User: A phenylalanine ends one strand of this target, just before a short alanine-glycine loop. How does the starting nanobody sit around it?

The target is a Bacteroidota porin family protein, possibly a single domain: MMKKLLFTAFLLAGTVFCNAQETKFGVKAGVDLATAKVKFAGTTTSASETGFFVGGFANIGISEQFSVQPEVLYVAIKDFNFLSVPILAKYSVSKEFGILAGPSLNYLLDAEEDEFKLNIDFGASYDVTEEIEVNAKYSLGMGDVSISGIFIGAGYKF

The starting nanobody is: QVQLVESGGGVVQPGRSLRLSCAASGFDSRYAGMGWYRQAPGKQRELVASINNTGTDTNYADSVKGRFTISRDNSKNTMYLQMNSLKPEDTAVYYCATFVWDSLFRYYGEHWGQGTQVTVSS

Predicted complex (target, then binder):
């Protein structure tokens, strides 16, 4: 009974992978030109700081031009740090050039309240080589307390 | 630790002026919006004026527009409220308040001072 269930689960997982397009993994790093905004008493306070990000991603092919790219990024900015988990749709305009968009969930590592921020990301990537890409995105924060940013970086795919 | 200390309150005659100060510490005021609230006896606390971190965006209650001016000096971590043409209706305890954003969040949220009394009477 148990051996048959494990074998069946393994076969089902295998067929899912066989039906998908190529999956590639990568790492990326760069700078985050961040802007924090707070709405307070009918005014908006904003501040900008430069930070860095580093993390990994998987590009899961759905069709020849369409893929899904989950990412996990560590982002460090002067006085705060967070983990960003974008789930991006990528449309390959050409072999080298892609546009990306999707939600990102951002977890503020040392926050006592409002640890999670939902952003909408929009960006682009360009393959300099088959392994090396340059990338940029805008992450739009929402709500009365928000963090937005321009992420500019490079990645290595393997 | 965020600390806000109001000063400049007192007793004045109608039509006179006062200038309130709010000395702030425990955060970089370049990253915080600030405001003045007031509470008269038996009434709810109300917003008087607010100012963003750079001083470029301000908001005033209708009852004080044209008479009160909010300002700040970020080099001194201090916010001011210039109160001109004071009326008996302006009598209240005036509170300084701020909302601090900090990714490490030791000081996240709203913070308030203890208040300073302003009394306008003949």
């Amino acid at each position: 009974m148990m051996k048959k269930l494990l074998f069946t689960a393994f076969l089902l997982a295998g067929t899912v992978f066989c039906n998908a397009q190529e999956t590639k993994f990568g790492v990326k790093a760069g700078v985050d030109l961040a802007t924090a905004k707070v709405k307070f008493a009918g005014t908006t306070t904003s501040a900008s700081e430069t930070g860095f990000f580093v993390g990994g991603f998987a590009n899961i092919g759905i069709s020849e031009q369409f893929s899904v790219q989950p990412e996990v990024l560590y982002v460090a900015i002067k006085d705060f740090n967070f983990l960003s988990v974008p789930i991006l749709a990528k449309y390959s305009v050409s072999k080298e050039f892609g546009i990306l968009a999707g939600p990102s969930l951002n977890y503020l590592l040392d926050a006592e309240e409002d640890e999670f921020k939902l952003n909408i990301d929009f960006g682009a990537s360009y393959d300099v080589t088959e392994e090396i890409e340059v990338n940029a995105k805008y992450s739009l924060g929402m709500g009365d307390v928000s963090i937005s940013g321009i992420f500019i970086g490079a990645g290595y795919k393997f | 630790q965020v600390q806000l200390v109001e000063s400049g309150g007192g007793v004045v005659q109608p039509g006179r002026s006062l200038r309130l100060s709010c000395a702030a510490s425990g955060f970089d005021s370049r990253y915080a919006g600030m405001g003045w609230y007031r509470q008269a006896p038996g009434k709810q606390r109300e917003l008087v004026a607010s100012i963003n971190n750079t001083g470029t965006d301000t908001n005033y209650a209708d009852s004080v527009k044209g008479r009160f001016t909010i300002s700040r000096d970020n080099s001194k971590n201090t916010m001011y409220l210039q109160m001109n043409s004071l009326k008996p209706e302006d009598t209240a305890v005036y509170y300084c308040a701020t909302f601090v954003w900090d990714s490490l969040f030791r000081y996240y949220g709203e913070h308030w001072g203890q208040g300073t009394q302003v009394t306008v009477s003949s």

Model: All structures and binding changes here come from a model's assessment of each variant's interface, not from measurement. Numbering is sequential along each chain, with no antibody scheme.

That phenylalanine is target Phe40, and binder Phe99 in CDR3 rests against it and target Val38. CDR2 hydrogen-bonds to the backbone of target Ala41, Thr44 and Ser46, while Tyr31 in CDR1 bonds to target Glu49. Each round mutates the parent, meaning the best binder so far.

User: Does Ala97→Gly + Ser103→Arg + Leu104→Ser leave binding unchanged?

Model: Yes, predicted binding is about the same, and the parent stays. In CDR3, Arg103 adds a salt bridge to target Asp79, Ser104 touches target Phe80 as leucine does, and position 97 remains without a steady partner. The new charge pair may offset the loss of a hydrophobic side chain.

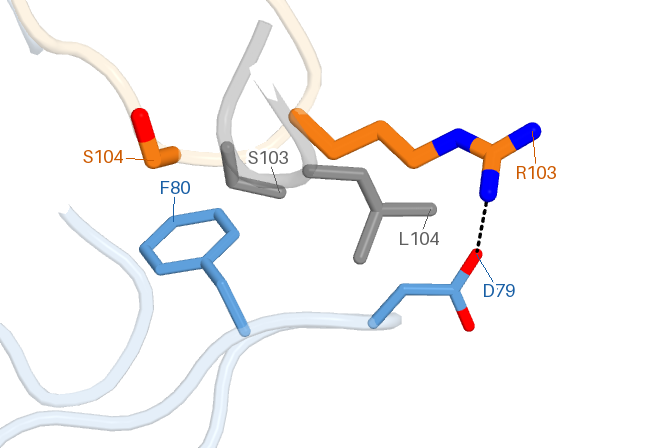
Leu104→Ser and Ser103→Arg near target Asp79 and Phe80, with the parent overlaid on the new pose, old side chains gray, new ones orange and target residues blue. Only one of the repeated predictions is pictured each time, with dashes for its possible hydrogen bonds; the text goes by what most predictions agree on, which may be fewer bonds.

User: Is binding gained or reduced with Ser103→Gly + Leu104→Phe + Tyr108→Thr?

Model: Neither; the prediction is level, so none is kept. Where Leu104 meets only target Phe80, phenylalanine also spreads across target residues including Ala34, Ala36, Glu49 and Ile77. Gly103 makes no steady contact, and Thr108 gives up tyrosine's packing against target Val145, so a gain and a loss may cancel.

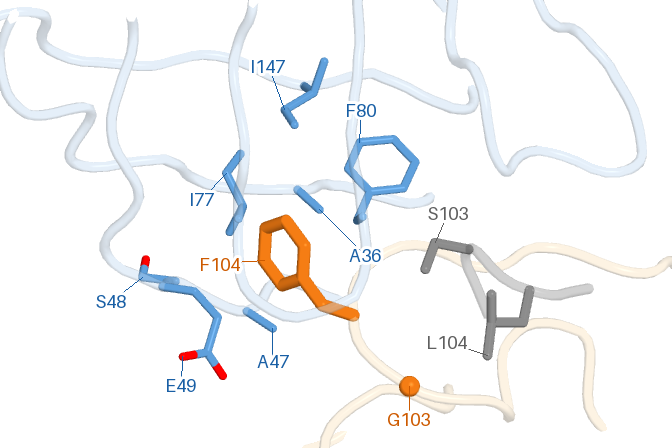
Leu104→Phe and Ser103→Gly near target Ala36, Ile77 and Phe80, with the parent overlaid on the new pose.

User: After Ala32→Ser + Ser103→Gly + Leu104→Phe, does binding go down?

Model: No, it stays level in the model, and the parent remains. Position 32 in CDR1 grazes target Thr45 either way, and Phe104 again covers the largely hydrophobic patch. The contacts don't explain why that wider coverage brings no gain.

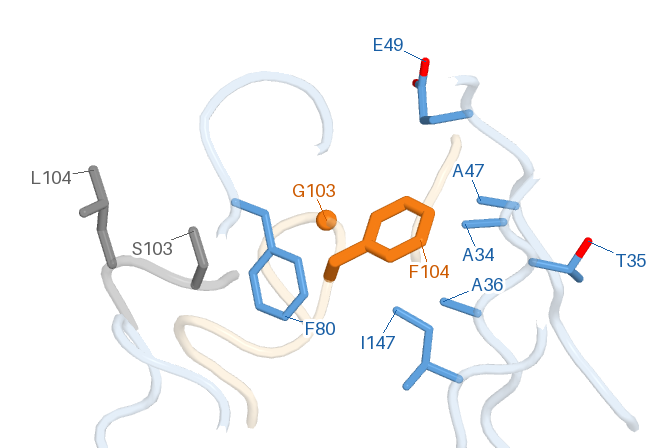
Leu104→Phe and Ser103→Gly near target Ala34, Ala36 and Phe80, with the parent overlaid on the new pose.

User: Does Phe105→Tyr + Tyr108→Asp leave binding unchanged?

Model: No, predicted binding goes down, and both are dropped. In the parent's CDR3, Phe105 has no steady partner and Tyr108 lies against target Val145. Aspartate would plausibly suit that valine poorly, but the variant cannot be placed reliably, so its contacts are unknown.

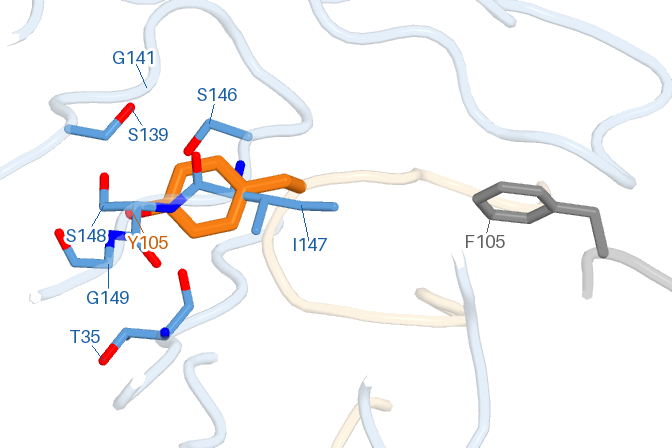
Phe105→Tyr near target Ser146 and Ile147, with the variant overlaid on the parent's pose.

User: Is binding gained or reduced with Phe99→Pro + Trp101→Thr + Leu104→Phe?

Model: Gained, by prediction, and this becomes the parent. Pro99 keeps contact with target Phe40, positions 99 and 101 both release target Val38, and Phe104 lies across target Ala34, Ala36, Glu49 and Ile77. Removing two bulky rings may let CDR3 seat Phe104 more comfortably, though no single mutation can take the credit.

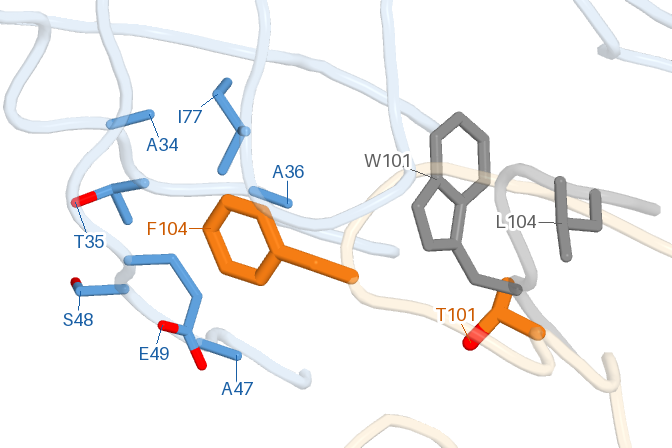
Leu104→Phe and Trp101→Thr near target Ala36, Glu49 and Ile77, with the earlier binder overlaid on the new pose.

User: After Gly33→Pro + Glu110→Pro, does binding go down?

Model: No, it is predicted to rise instead, and both join the parent. In CDR1, Pro33 trades glycine's backbone hydrogen bond to target Thr45 for packing against target Phe40 and Thr45. In CDR3, Pro110 only brushes the Phe40 ring that glutamate leans on. Elsewhere, binder Arg30 gains a salt bridge to target Glu49, and binder Tyr107 reaches target Val38 and Val145. Either proline may help by stiffening its loop.

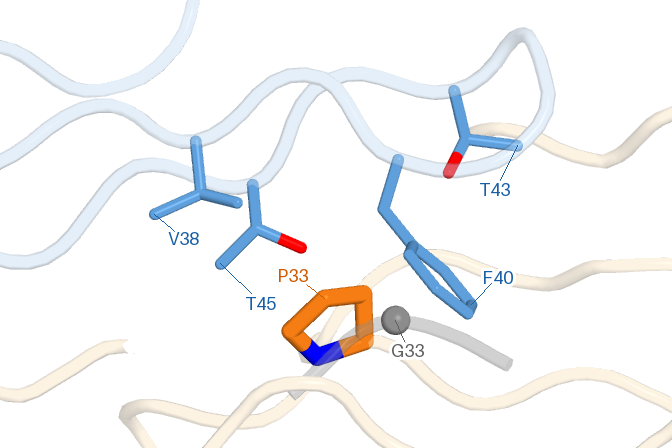
Gly33→Pro beside target Phe40 and Thr45.

User: Does Pro99→Leu + Tyr107→Val leave binding unchanged?

Model: No, modelled binding falls, so the parent stays. Leu99 still meets target Phe40, but Val107 keeps only target Val145, losing Val38, and the binder's Arg30 salt bridge disappears. Valine's shorter reach or the loss of proline's rigidity could be responsible.

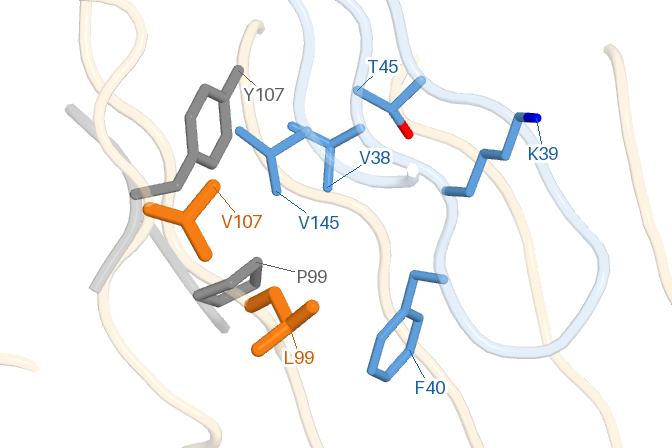
Tyr107→Val and Pro99→Leu beside target Val38, Phe40 and Val145.

User: Is binding gained or reduced with Asp57→Ser + Phe104→Leu?

Model: Greatly reduced in the prediction, and neither is kept. In CDR2, Ser57 loses aspartate's hydrogen bond to the target Thr44 backbone. Leu104 retains target Ala36, Ala47 and Glu49 but misses Ile77, Phe80 and Ile147. Binder Arg30 also loses its salt bridge. Although binder Arg106 picks up target Phe80, separate anchors appear to loosen together.

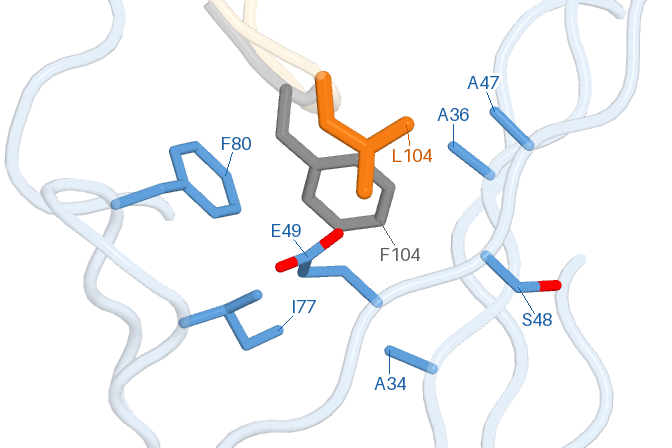
Phe104→Leu beside target Ala36, Ile77 and Phe80.

User: After Ile51→Leu + Phe104→Asn, does binding go down?

Model: Yes, it is expected to, and the parent stands. Position 51 in CDR2 skims target Thr43 either way, though binder Ser50 loses its packing against target Ala41. Asn104 leaves the ring's broad patch and only grazes target Asp79, Phe80 and Asp110. A small polar amide probably suits that hydrophobic surface poorly.

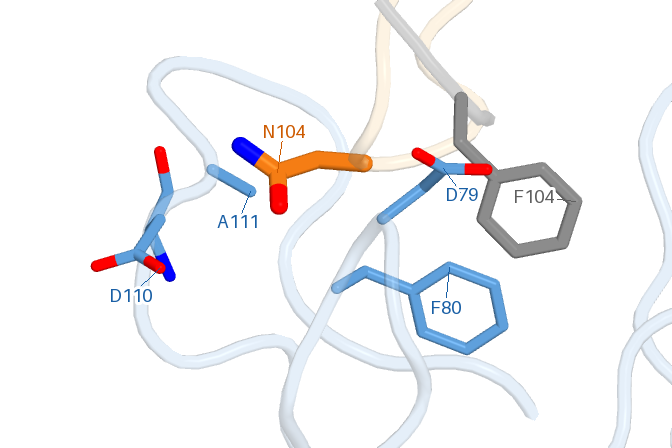
Phe104→Asn near target Asp79, Phe80 and Asp110, with the parent overlaid on the new pose.

User: Does Asn53→Ser + Phe104→Lys leave binding unchanged?

Model: No, predicted binding drops sharply, and both are discarded. In CDR2, Ser53 holds target Thr45 but loses the hydrogen bond to the target Ser46 backbone. Lys104 forms a salt bridge with target Glu49 while giving up the ring's other partners. The charge pair seems unable to repay those losses.

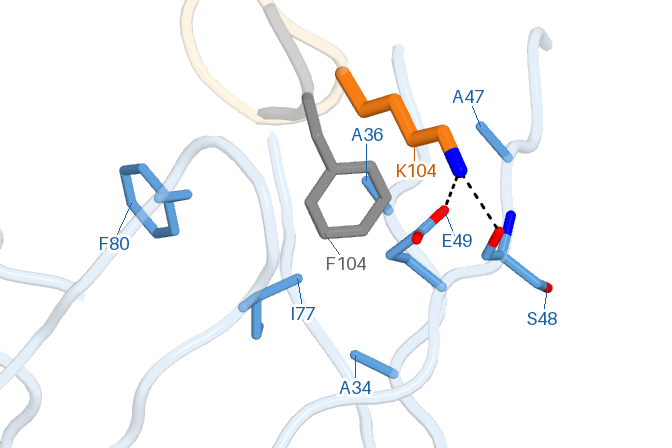
Phe104→Lys beside target Glu49, Ile77 and Phe80.

User: Is binding gained or reduced with Pro33→Leu + Asp57→Pro + Ser103→Asn?

Model: Much reduced, by prediction, so the parent stays. No dependable arrangement emerges to explain it. In the parent, Pro33 fits against target Phe40 and Thr45, Asp57 bonds to target Thr44, and Ser103 just reaches target Asp79. Leucine might crowd the first site, and proline's side chain cannot make aspartate's bond.

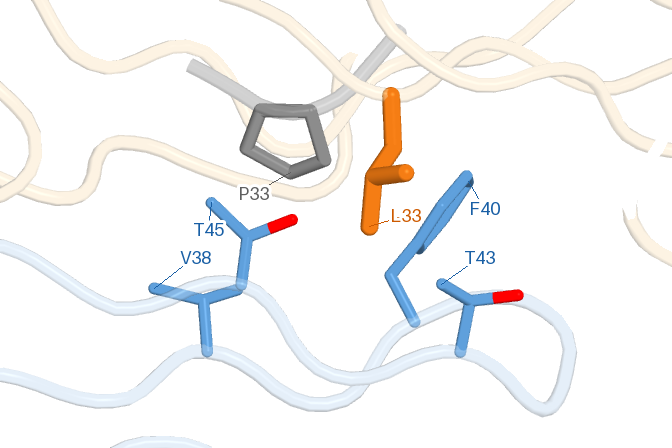
Pro33→Leu beside target Phe40 and Thr45.

User: After Pro99→Leu + Phe105→Tyr, does binding go down?

Model: Yes, computed binding declines, and neither carries forward. Leu99 keeps target Phe40. In this parent, Phe105 lies among target Ala36, Phe80, Leu108, Val145, Ser146 and Ile147. Tyrosine trades target Ala36 for Lys117 and hydrogen-bonds to the Val145 backbone, while binder Tyr107 loses that valine. The hydroxyl may shift the loop, but Leu99 also features in an earlier decline, so the cause stays open.

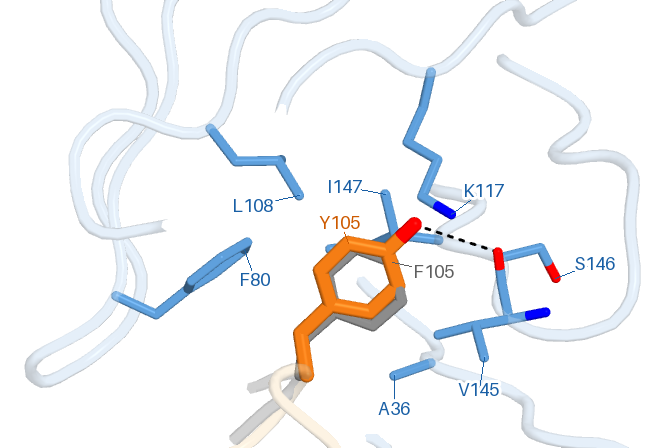
Phe105→Tyr beside target Phe80, Lys117 and Val145.

User: Does Tyr31→Leu + Ser103→Gly + Phe105→Tyr leave binding unchanged?

Model: No, it goes down in the model, and the parent remains. Leu31 loses tyrosine's hydrogen bond to target Glu49 and most of its packing, and Gly103 loses a faint touch on target Asp79. Tyr105 bonds to the backbone of target Val145, Ser146 and Ile147. Such bonds replace ones to water, which may be why they fail to compensate.

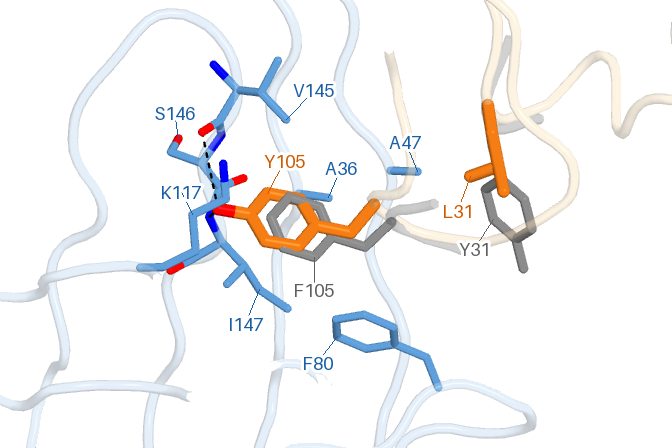
Phe105→Tyr and Tyr31→Leu beside target Ala47, Val145, Ser146 and Ile147.

User: Is binding gained or reduced with Thr58→Ala + Tyr108→Trp?

Model: Reduced, the model predicts, and both are dropped. Position 58 in CDR2 hardly meets target Thr43 in either form. Tyr108 now rests against target Glu113, whereas tryptophan merely brushes target Glu112. The larger ring may fit this acidic loop less well, though such small contact changes explain little.

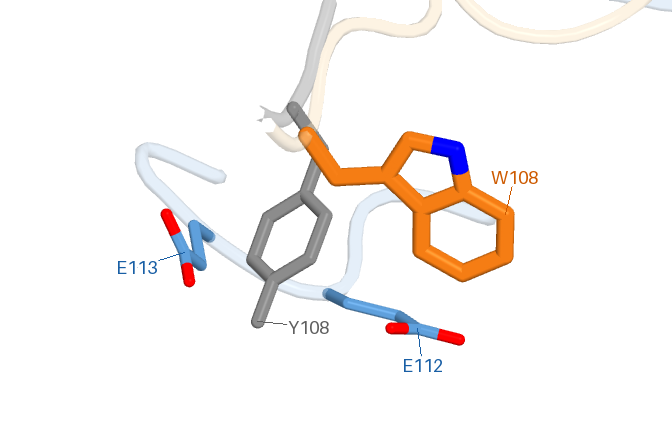
Tyr108→Trp beside target Glu112 and Glu113.

User: After Arg30→Phe + Asp57→Leu, does binding go down?

Model: Yes, steeply in the prediction, so the parent stays. Phe30 touches target Ala47 and removes a positive charge near target Lys78, but forfeits the salt bridge to target Glu49. Leu57 cannot bond to the target Thr44 backbone, and binder Asn52 loses its bond there too. These sites appear to need polar partners.

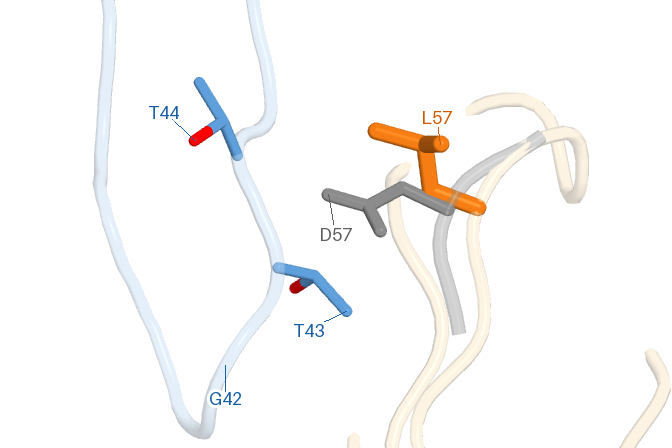
Asp57→Leu beside target Gly42, Thr43 and Thr44.

User: Does Tyr31→Ile + Phe105→Tyr + Tyr107→Pro leave binding unchanged?

Model: No, expected binding is far weaker, and none is kept. Ile31 holds target Ala47 but loses Glu49, Tyr105 retains only target Ala36, Phe80 and Ile147, and Pro107 loses target Val38. Binder Arg30 and Phe104 also let go of target Glu49 and Ile77, respectively, suggesting a disturbance across both loops.

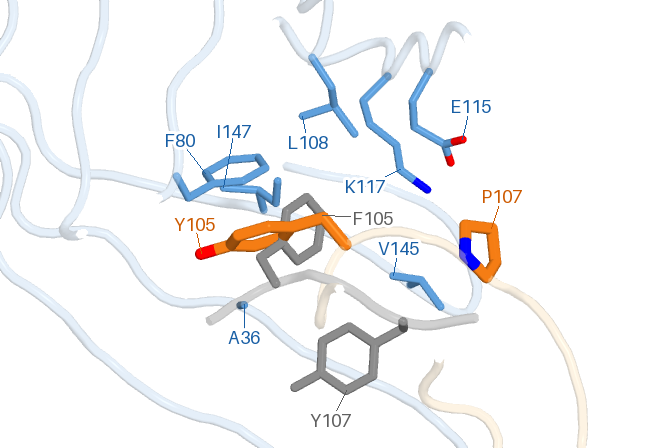
Phe105→Tyr and Tyr107→Pro beside target Ala36, Phe80, Val145 and Ile147.

User: Is binding gained or reduced with Pro33→Thr + Asn59→Leu + Tyr108→Asn?

Model: Heavily reduced in the model, and the parent stands. The variant's placement is too uncertain to read. The mutations remove the proline against target Phe40, the CDR2 amide bonded to the target Ala41 backbone and the ring against target Glu113, and any of these could matter.

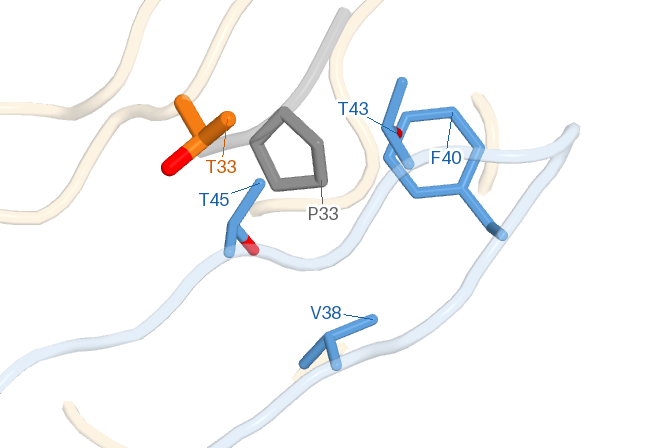
Pro33→Thr beside target Phe40 and Thr45.

User: After Pro33→Ser + Ala97→Val, does binding go down?

Model: Yes, a large fall is predicted, and both are discarded. Ser33 keeps target Phe40 but loses Thr45, while Val97 meets that ring more fully than alanine does. Binder Arg106 gains target Asp110, but binder Phe105 loses target Phe80, and binder Tyr107 loses target Val38 and Val145. Repacking around target Phe40 may pull CDR3 out of position.

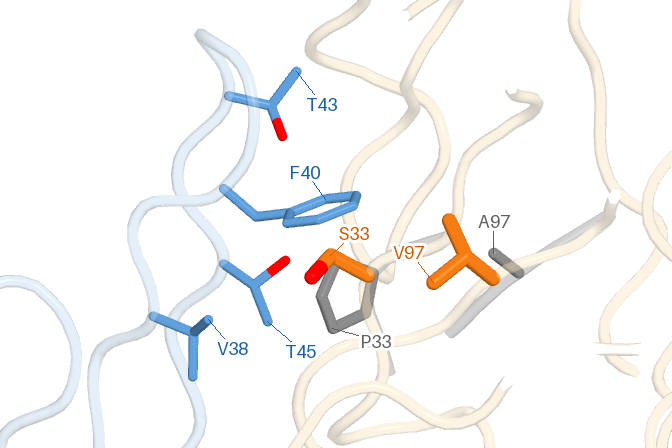
Pro33→Ser and Ala97→Val beside target Val38, Phe40 and Thr45.

User: Which design comes out best overall?

Model: The one carrying Gly33→Pro + Phe99→Pro + Trp101→Thr + Leu104→Phe + Glu110→Pro. It is predicted to bind far better than the start, with moderate confidence in its interface.

Its sequence is: QVQLVESGGGVVQPGRSLRLSCAASGFDSRYAPMGWYRQAPGKQRELVASINNTGTDTNYADSVKGRFTISRDNSKNTMYLQMNSLKPEDTAVYYCATPVTDSFFRYYGPHWGQGTQVTVSS

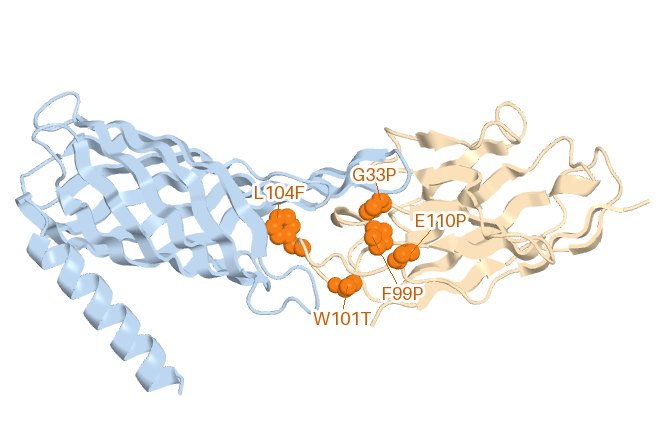
The whole final complex, with the target pale blue, the binder pale orange and side chains that differ from the start as orange spheres.

User: What does this target want from a binder?

Model: The predictions favor aromatic rings in CDR3 over the target's hydrophobic strands: Phe104 on target Ala36, Ile77 and Phe80, Phe105 on target Leu108, Val145 and Ile147, and Tyr107 on target Val38 and Val145. Against target Phe40, they favor compact, rigid prolines at binder positions 33 and 99.

They also favor keeping the polar contacts. Binder Ser50, Asn52, Asn53, Asp57 and Asn59 bond to the target backbone between Ala41 and Ser46, and binder Arg30 and Tyr31 engage target Glu49.

Since every round combines mutations, single-position preferences are inferences. Still, the predictions argue against replacing those prolines, removing the rings at binder positions 31, 104 or 107, putting tyrosine at 105, or trading CDR2's hydrogen-bonding side chains for shorter or hydrophobic ones, even when the variant gains a salt bridge or hydrogen bond.